# Nanobody substitutions against a bacterial DUF5678 domain-containing protein

Target, DUF5678 domain-containing protein: MRDSRWDPADTVKCEQIWKEYQQQHDLSARYGQTAGIDPKTGRIWFGESIRDVVNQREAEGLKSPLFFERVGHETYYLKGGRR

Starting nanobody, numbered sequentially along the chain: QLQLQESGPGLVKPSETLSLTCTVSGGSVSTIGYFWGWIRQPPGKGLEWIGHILSDGHTFYNPSLENRVTISVDTSKNQFSLKLSSVTAADTAVYYCARSPITSGDYDHRGQGTLVTVSS

The predicted pose of the binder on its target:
Amino acid sequence: MRDSRWDPADTVKCEQIWKEYQQQHDLSARYGQTAGIDPKTGRIWFGESIRDVVNQREAEGLKSPLFFERVGHETYYLKGGRR
Amino acid sequence: QLQLQESGPGLVKPSETLSLTCTVSGGSVSTIGYFWGWIRQPPGKGLEWIGHILSDGHTFYNPSLENRVTISVDTSKNQFSLKLSSVTAADTAVYYCARSPITSGDYDHRGQGTLVTVSS
Repeated sequence: MRDSRWDPADTVKCEQIWKEYQQQHDLSARYGQTAGIDPKTGRIWFGESIRDVVNQREAEGLKSPLFFERVGHETYYLKGGRR
Repeated sequence: QLQLQESGPGLVKPSETLSLTCTVSGGSVSTIGYFWGWIRQPPGKGLEWIGHILSDGHTFYNPSLENRVTISVDTSKNQFSLKLSSVTAADTAVYYCARSPITSGDYDHRGQGTLVTVSS
């Protein structure tokens, strides 16, 4: 039985994983989807919503918390940013 | 044709470090988007995930083993490795190296496996 408590370092790890994945892959066909990232394995799920990703995880017997991002969501510099 | 081959000693004494190398041919350990990992199967038991590494060096380990496990990659030799310290008889198993897409829970390539016995 594992306590699924979220450590602040898990957020940083997942942000790095997500950033690197986006740099390596063309995600334009997935814009608007939800990505869920597991900091314990580095694995990524894609779904139509957070609930969809959670349902996929539960079907695999997995319940630990995930880092969630929306595909196509970017932070940009407003005065000269892109997007 | 991607192939993975385990190598290393088949016999390790208790309290010592188990050390295995996986040699990759027909592909590169630097290929982006994959985990390069180690799994094991103790006699009469199911497969147990040990851990894996991304080509950029990020490592992920089974929490039950994480204090004893180191996985590393050597891109110049196209290899990745496993070190498991302080072994006991419970670490006797067939060890496999394997590759998995980071979006998948399944391995798409796996080595033949190598038996490592921990025995005095």

All structures and outcomes here are computed rather than measured, and real binding may differ.

## CDR1 and CDR3 against the target's strand and helix

When introduced into the starting nanobody, Phe35Gln is predicted to impair binding. Phe35, in CDR1, rests on target Thr41, Gly42 and Arg43, where a loop runs into a strand. With glutamine, the complex has no reliable predicted arrangement. A flat ring probably covers the exposed backbone around the target's glycine better than a flexible amide can.

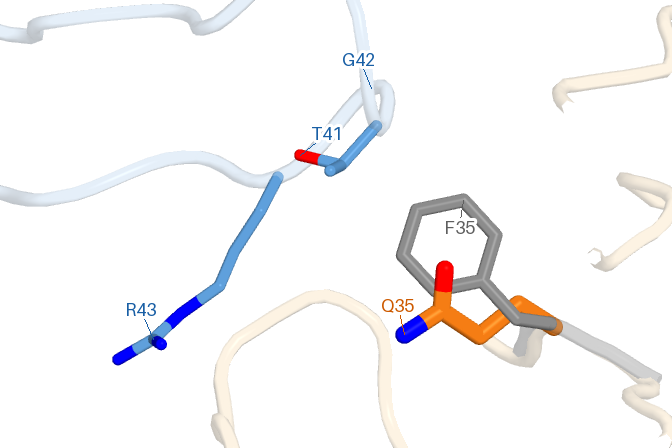
Phe35Gln overlaid on the earlier pose beside target Thr41, Gly42 and Arg43, with the old side chain gray, the new one orange and target residues blue. Throughout, dashed lines are the polar contacts of just the one model drawn; only those that persist from model to model count as bonds in the text.

Upon Thr103Gln, the complex is expected to form less readily. Thr103, in CDR3, lies against target Tyr21, while the glutamine candidate cannot be placed with confidence. The short, branched threonine may fit beside this aromatic ring more easily than a longer polar side chain.

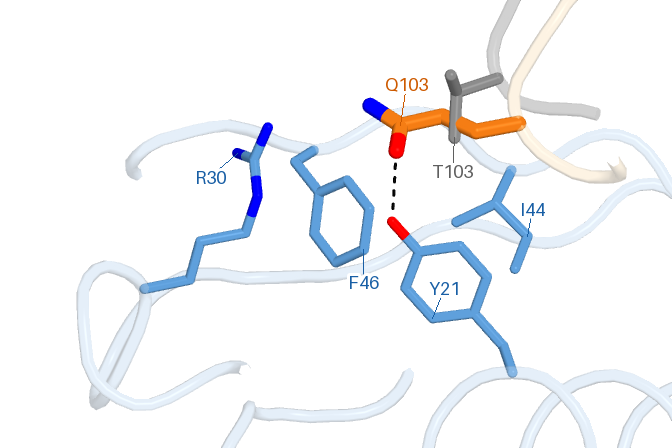
Thr103Gln with target Tyr21, Arg30, Ile44 and Phe46.

What Ile102Asn does, in the prediction, is reduce binding. Ile102 of CDR3 touches target Tyr21 and Ile44, and its backbone hydrogen-bonds to that of Ile44. Asparagine leaves the binding geometry uncertain. It could in principle make the same backbone bond, so the likelier cost is a polar amide between two largely hydrophobic neighbours.

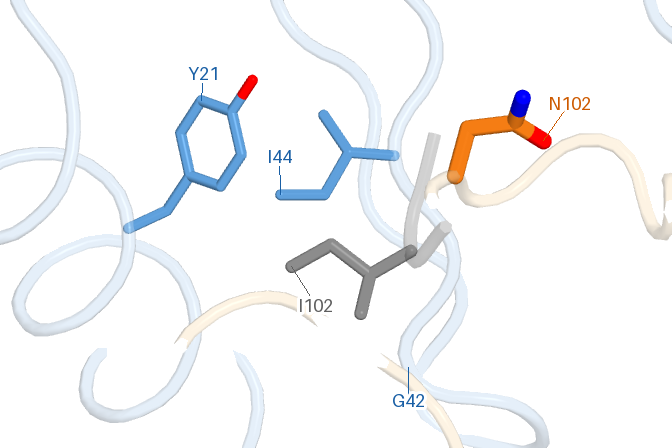
Ile102Asn overlaid on the earlier pose, with target Tyr21, Gly42 and Ile44.

The Ser104Ala candidate's predicted engagement with the target fades. Ser104, in CDR3, only grazes target Arg43, yet without its hydroxyl the nanobody has no dependable placement. So slight a contact does not explain the result.

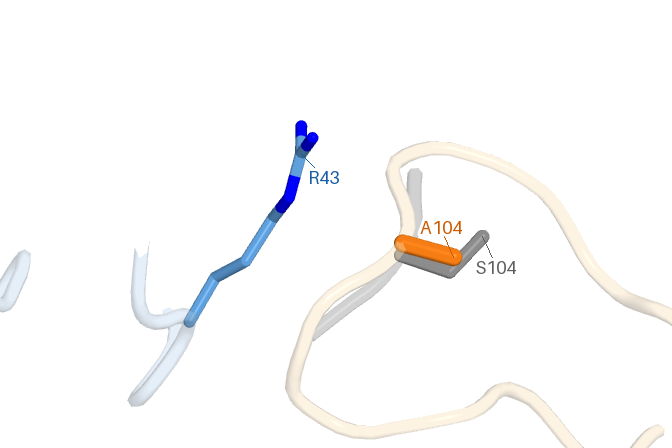
Ser104Ala beside target Arg43.

Gly33Tyr is next. Predicted verdict: loss. Gly33, in CDR1, just brushes target His25, and the tyrosine candidate's position is unresolved. There may be too little room for a ring, or the loop may need glycine's backbone freedom. The starting sequence remains the best design so far.

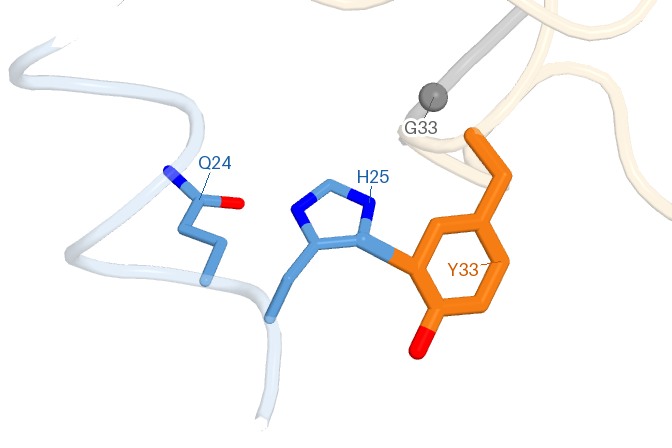
Gly33Tyr with target Gln24 and His25.

When introduced into CDR1, Ile32Ala improves predicted binding. Ile32 sits against Gln24 on the target's helix, and alanine keeps that contact with only a methyl group. Elsewhere, binder Thr103 gains packing against target Phe46. Trimming the side chain may let the binder's loops settle more closely. This candidate becomes the best design so far, and Ala32 is carried forward.

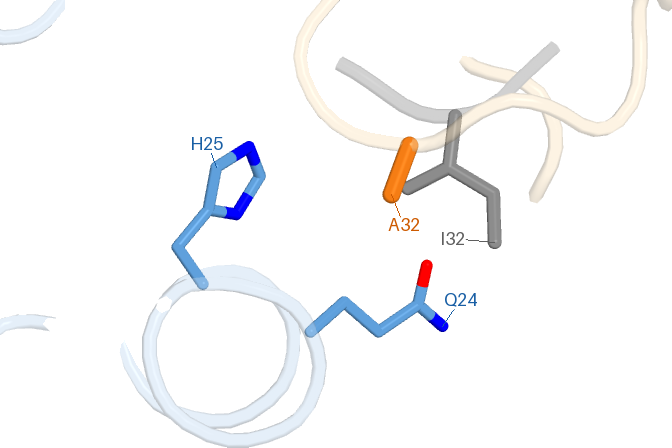
Ile32Ala with target Gln24 and His25.

## The aromatic residues around target Thr41 and Gly42

Upon Phe35Thr, the modelled complex forms far less readily than with the best design so far. The binder's ring contact with target Thr41, Gly42 and Arg43 gives way to an ill-defined interface. Threonine and glutamine differ in shape, but both are polar and lack a broad face, which suggests that the ring's coverage matters.

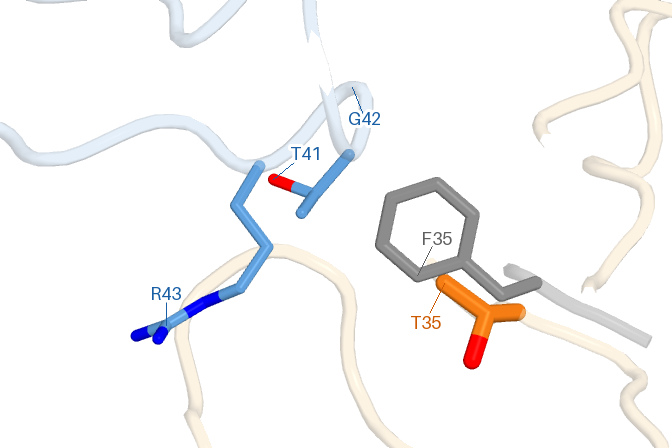
Phe35Thr with target Thr41, Gly42 and Arg43.

What Phe60Tyr does is sharply reduce predicted binding. Phe60, in CDR2, nestles among target Lys13 and Ile17 on the helix and Lys40, Thr41 and Gly42 on the loop and strand. Tyrosine adds only a hydroxyl, yet no convincing complex emerges. The niche may lack both the room and a hydrogen-bond partner for that group.

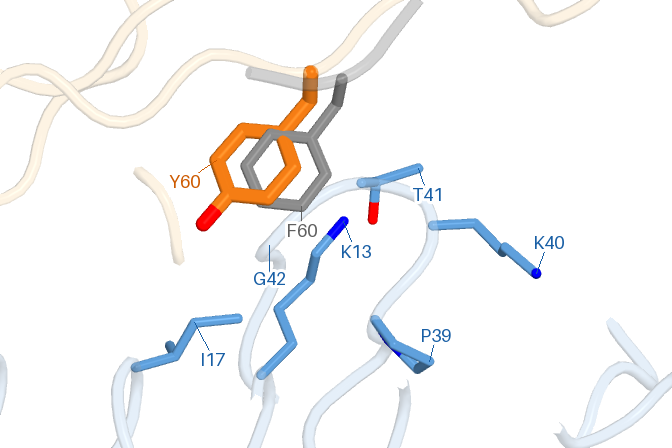
Phe60Tyr among target Lys13, Ile17 and Pro39 through Gly42.

## CDR3 along the target's strand

The Ser104Trp candidate's engagement is expected to fade steeply. The binder's serine makes only glancing contact with target Arg43. Tryptophan can stack on arginine in general, but here it yields no trustworthy arrangement. Since both a smaller and a much larger residue fare worse, serine may be helping to shape CDR3, though the contacts do not show this.

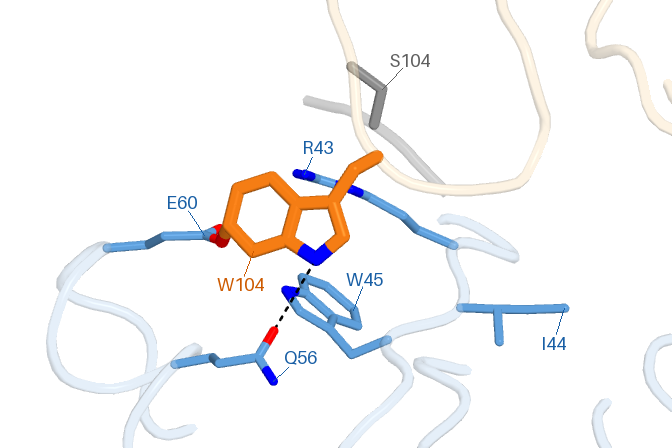
Ser104Trp with target Arg43, Ile44, Trp45, Gln56 and Glu60.

Thr103Gln returns, now alongside Ala32. Predicted verdict: large loss. In this background the binder's threonine meets both Tyr21 and Phe46 of the target, and glutamine again leaves the docking uncertain. The drop is larger than before, possibly because there is now a closer fit to disturb.

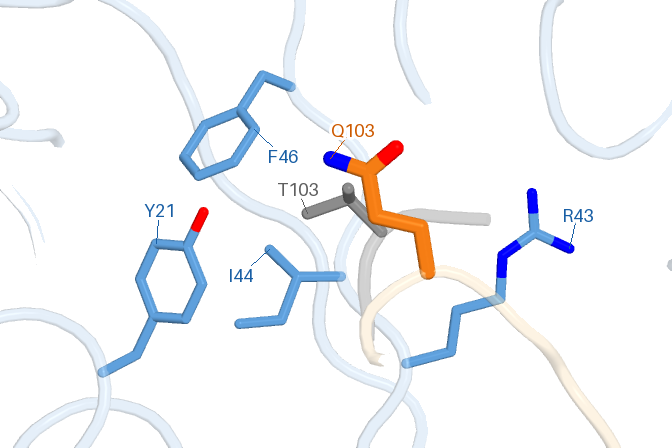
Thr103Gln with target Tyr21, Arg43, Ile44 and Phe46.

## CDR2 between the target's helix and loop

When introduced into the best design so far, Phe60Gln severely impairs predicted binding. The binder's ring spans the gap from target Lys13 and Ile17 to Lys40, Thr41 and Gly42, whereas glutamine gives no settled placement. Lysine has a long hydrocarbon stem, so this site is probably more hydrophobic than its charges suggest and a poor home for an amide.

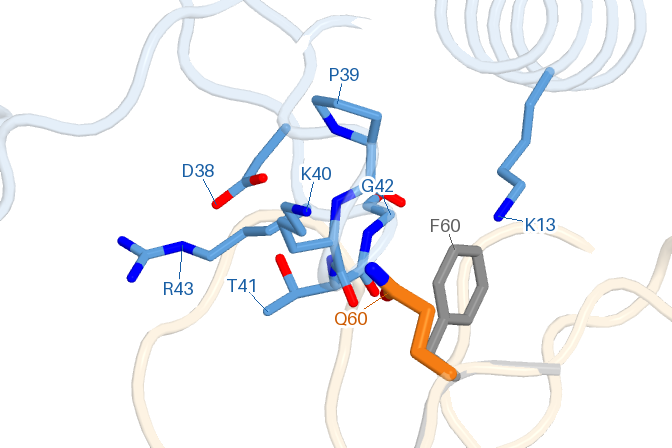
Phe60Gln overlaid on the earlier pose, with target Lys13 and Asp38 through Arg43.

Upon Phe60Leu, the complex is predicted to form much less readily. Leucine keeps the position hydrophobic, but no reliable contacts replace those of the ring with the target's helix and loop. Hydrophobicity alone appears insufficient, and phenylalanine's reach and flatness probably count too.

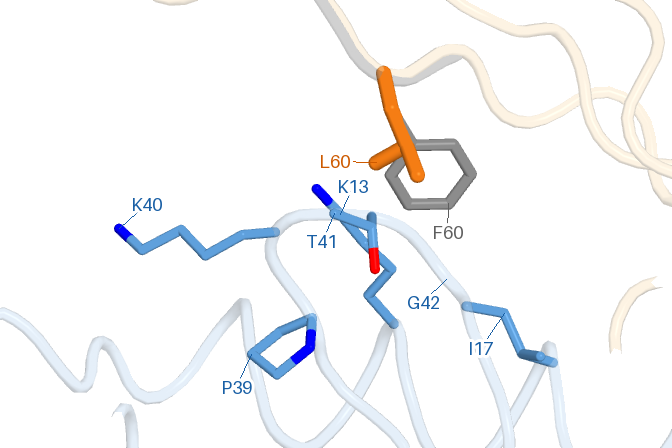
Phe60Leu overlaid on the earlier pose, with target Lys13, Ile17 and Pro39 through Gly42.

## The edges near target His25 and Arg43

What Gly33Arg does is greatly reduce expected binding. In the best design so far, Gly33 lightly touches target Tyr21 and His25; with arginine, the nanobody's position is in doubt. Arginine and tyrosine differ chemically but are both large, which again points to crowding or to a loop shape that needs glycine.

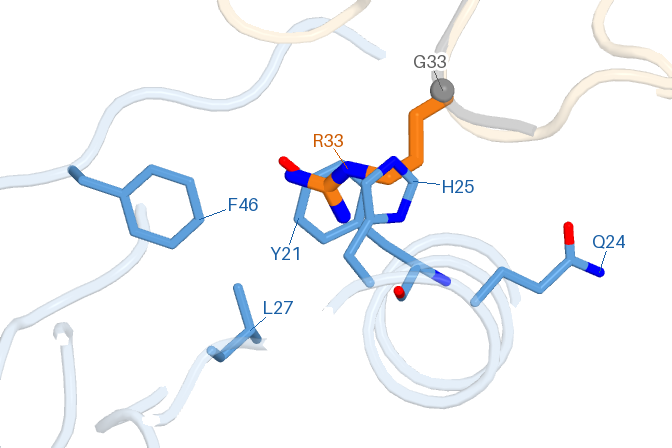
Gly33Arg overlaid on the earlier pose, with target Tyr21, Gln24, His25, Leu27 and Phe46.

The Ala32Leu candidate's modelled engagement weakens. The binder's alanine rests against target Gln24, while leucine produces no clear binding mode. Both isoleucine and leucine now rank below alanine, suggesting that this part of the helix accommodates a methyl group better than a bulky aliphatic side chain.

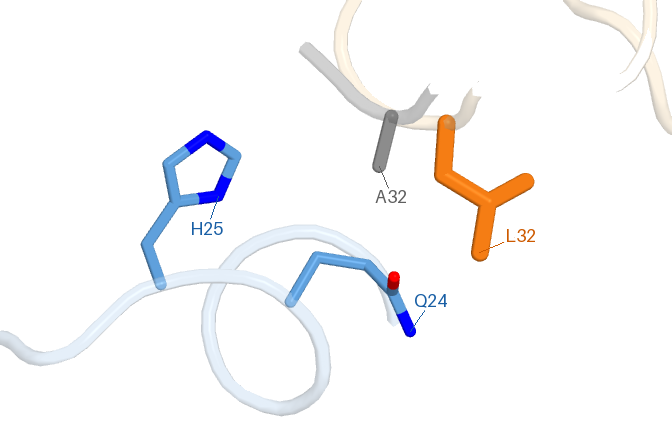
Ala32Leu with target Gln24 and His25.

Gly105Glu follows. Computed verdict: loss. Gly105, in CDR3, scarcely reaches target Arg43. Glutamate offers the opposite charge, but the predicted complex is too uncertain to support a salt bridge. The contacts leave the cause open, although the loop may depend on glycine's flexibility.

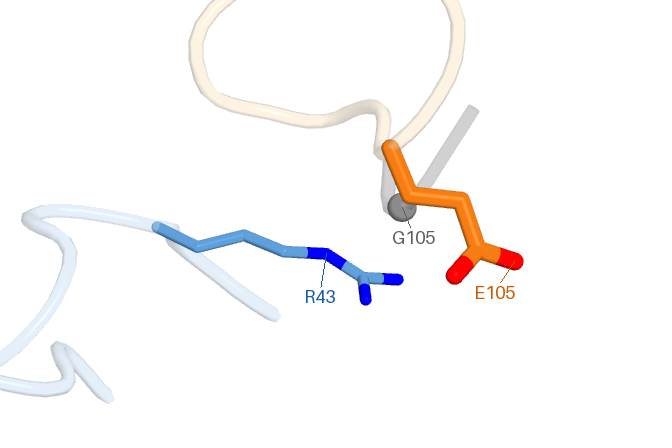
Gly105Glu beside target Arg43.

## CDR2 and CDR3 along the target's helix

When introduced into CDR2, Phe60Ser is predicted to impair binding heavily. Serine is probably too short to stretch from target Ile17 to Gly42 as the ring does, and the candidate finds no well-defined seat. This fits the view that the niche needs to be filled by a nonpolar ring.

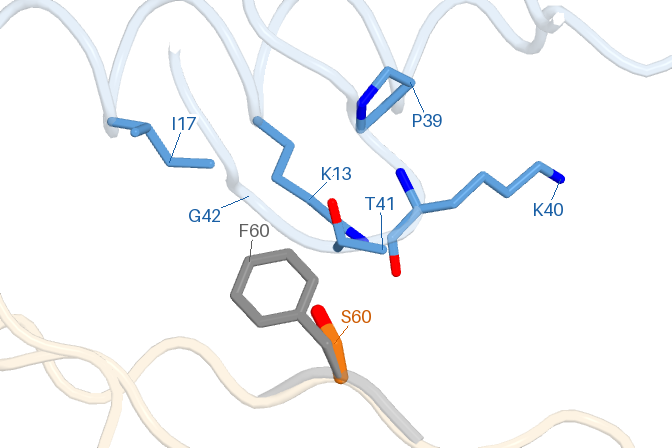
Phe60Ser overlaid on the earlier pose, with target Lys13, Ile17 and Pro39 through Gly42.

Upon Ile102Met, the complex is expected to form far more readily. Methionine keeps the CDR3 packing against target Tyr21 and Ile44, along with the backbone hydrogen bond to Ile44. Elsewhere, binder Asp56 no longer presses against target Glu20, though their charges stay close.

Because position 102 keeps the same partners, the contacts alone do not explain so large a gain. An unbranched, flexible side chain may mould itself to them better than isoleucine while retaining the hydrophobicity that asparagine lacks. Met102 joins Ala32 in the best design so far.

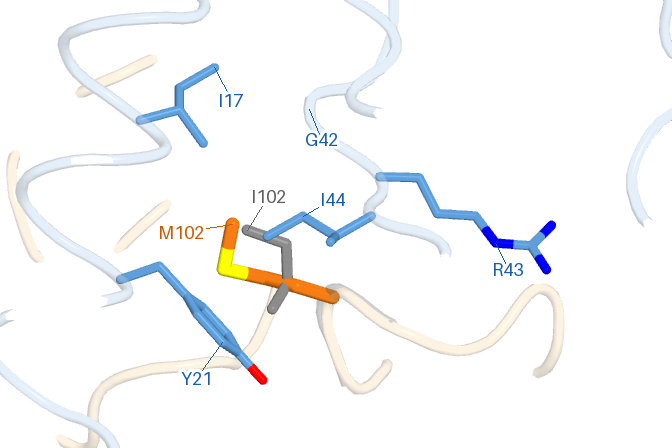
Ile102Met with target Ile17, Tyr21, Gly42, Arg43 and Ile44.

What Phe60Tyr does with Met102 in place is, once more, sharply reduce predicted binding. Phenylalanine still occupies the niche lined by target Lys13, Ile17, Lys40, Thr41 and Gly42, and tyrosine again gives no credible placement. The gain in CDR3 apparently does not make this site any more tolerant of a hydroxyl.

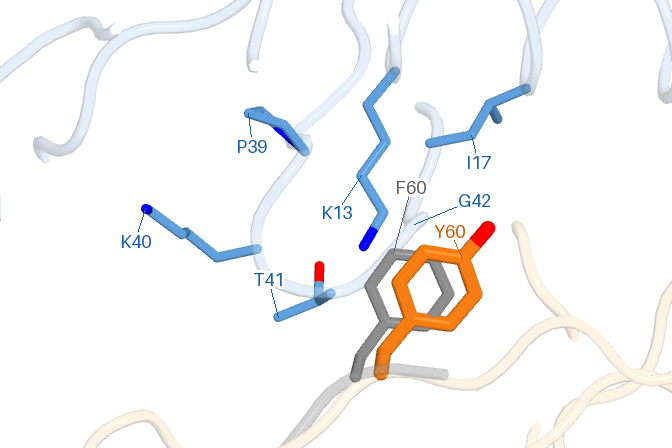
Phe60Tyr with target Lys13, Ile17 and Pro39 through Gly42.

The Asp56Ser candidate's predicted engagement intensifies. Asp56, in CDR2, holds a negative charge near the likewise negative target Glu20, whereas serine is neutral and hydrogen-bonds to it. Binder His58 also changes partners: it gives up its hydrogen bond to target Gln16, packs against that residue instead, and bonds to Glu20. Relief of repulsion and the new bonds plausibly both contribute, and Ser56 is kept.

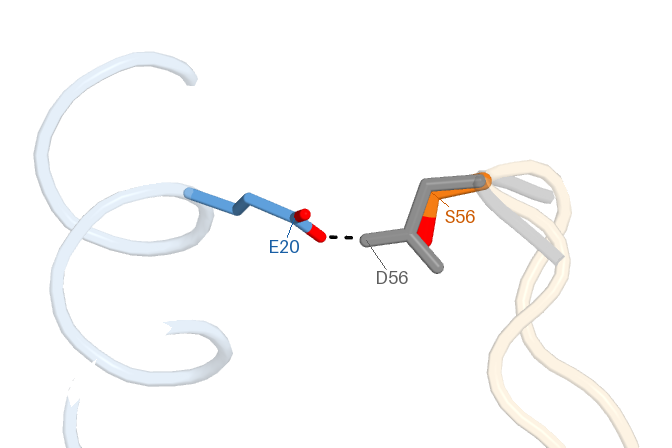
Asp56Ser beside target Glu20.

## The whole interface

The best design overall is Ile32Ala + Asp56Ser + Ile102Met. It is predicted to bind far better than the starting nanobody, and its interface is modelled with confidence.

Final sequence: QLQLQESGPGLVKPSETLSLTCTVSGGSVSTAGYFWGWIRQPPGKGLEWIGHILSSGHTFYNPSLENRVTISVDTSKNQFSLKLSSVTAADTAVYYCARSPMTSGDYDHRGQGTLVTVSS

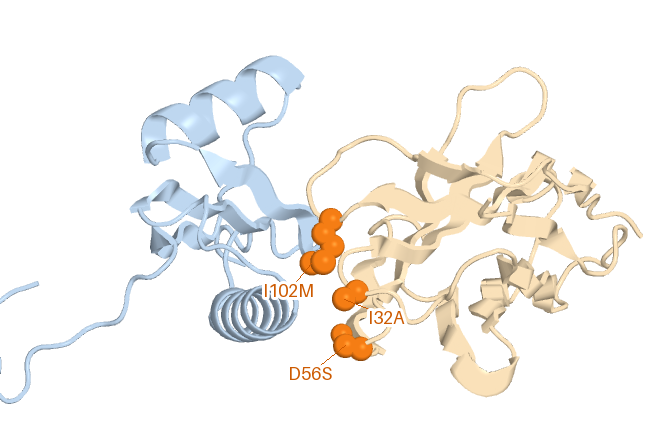
The final complex, with the target pale blue, the binder pale orange and the substituted side chains Ala32, Ser56 and Met102 as orange spheres.

The predictions favor a binder that covers the target's helix and neighbouring loop and strand with closely fitted nonpolar side chains. Binder Phe60 fills the niche between target Lys13, Ile17 and Lys40 through Gly42, and ranks far above tyrosine, leucine, glutamine and serine. Binder Phe35 covers target Thr41 through Arg43 and is preferred to either polar replacement. At binder position 102, flexible, hydrophobic methionine is the best residue tried against target Tyr21 and Ile44. Next to it, compact Thr103, which ends up against target Phe46, is preferred to glutamine.

Facing target Glu20, the predictions favor a small, neutral hydrogen-bond donor at binder position 56, supported by binder His58. Binder His52 also bonds to the backbone of target Thr41, and the backbone of binder Thr59 bonds to target Lys13. No candidate varies positions 52, 58 or 59, so their importance is untested.

At the edges, the predictions favor the binder's small Ala32, Gly33, Ser104 and Gly105, even though their contacts are limited. They argue against added bulk at those positions, loss of the Ser104 hydroxyl, a negative charge beside target Glu20, and polar side chains at binder positions 35, 60 and 102.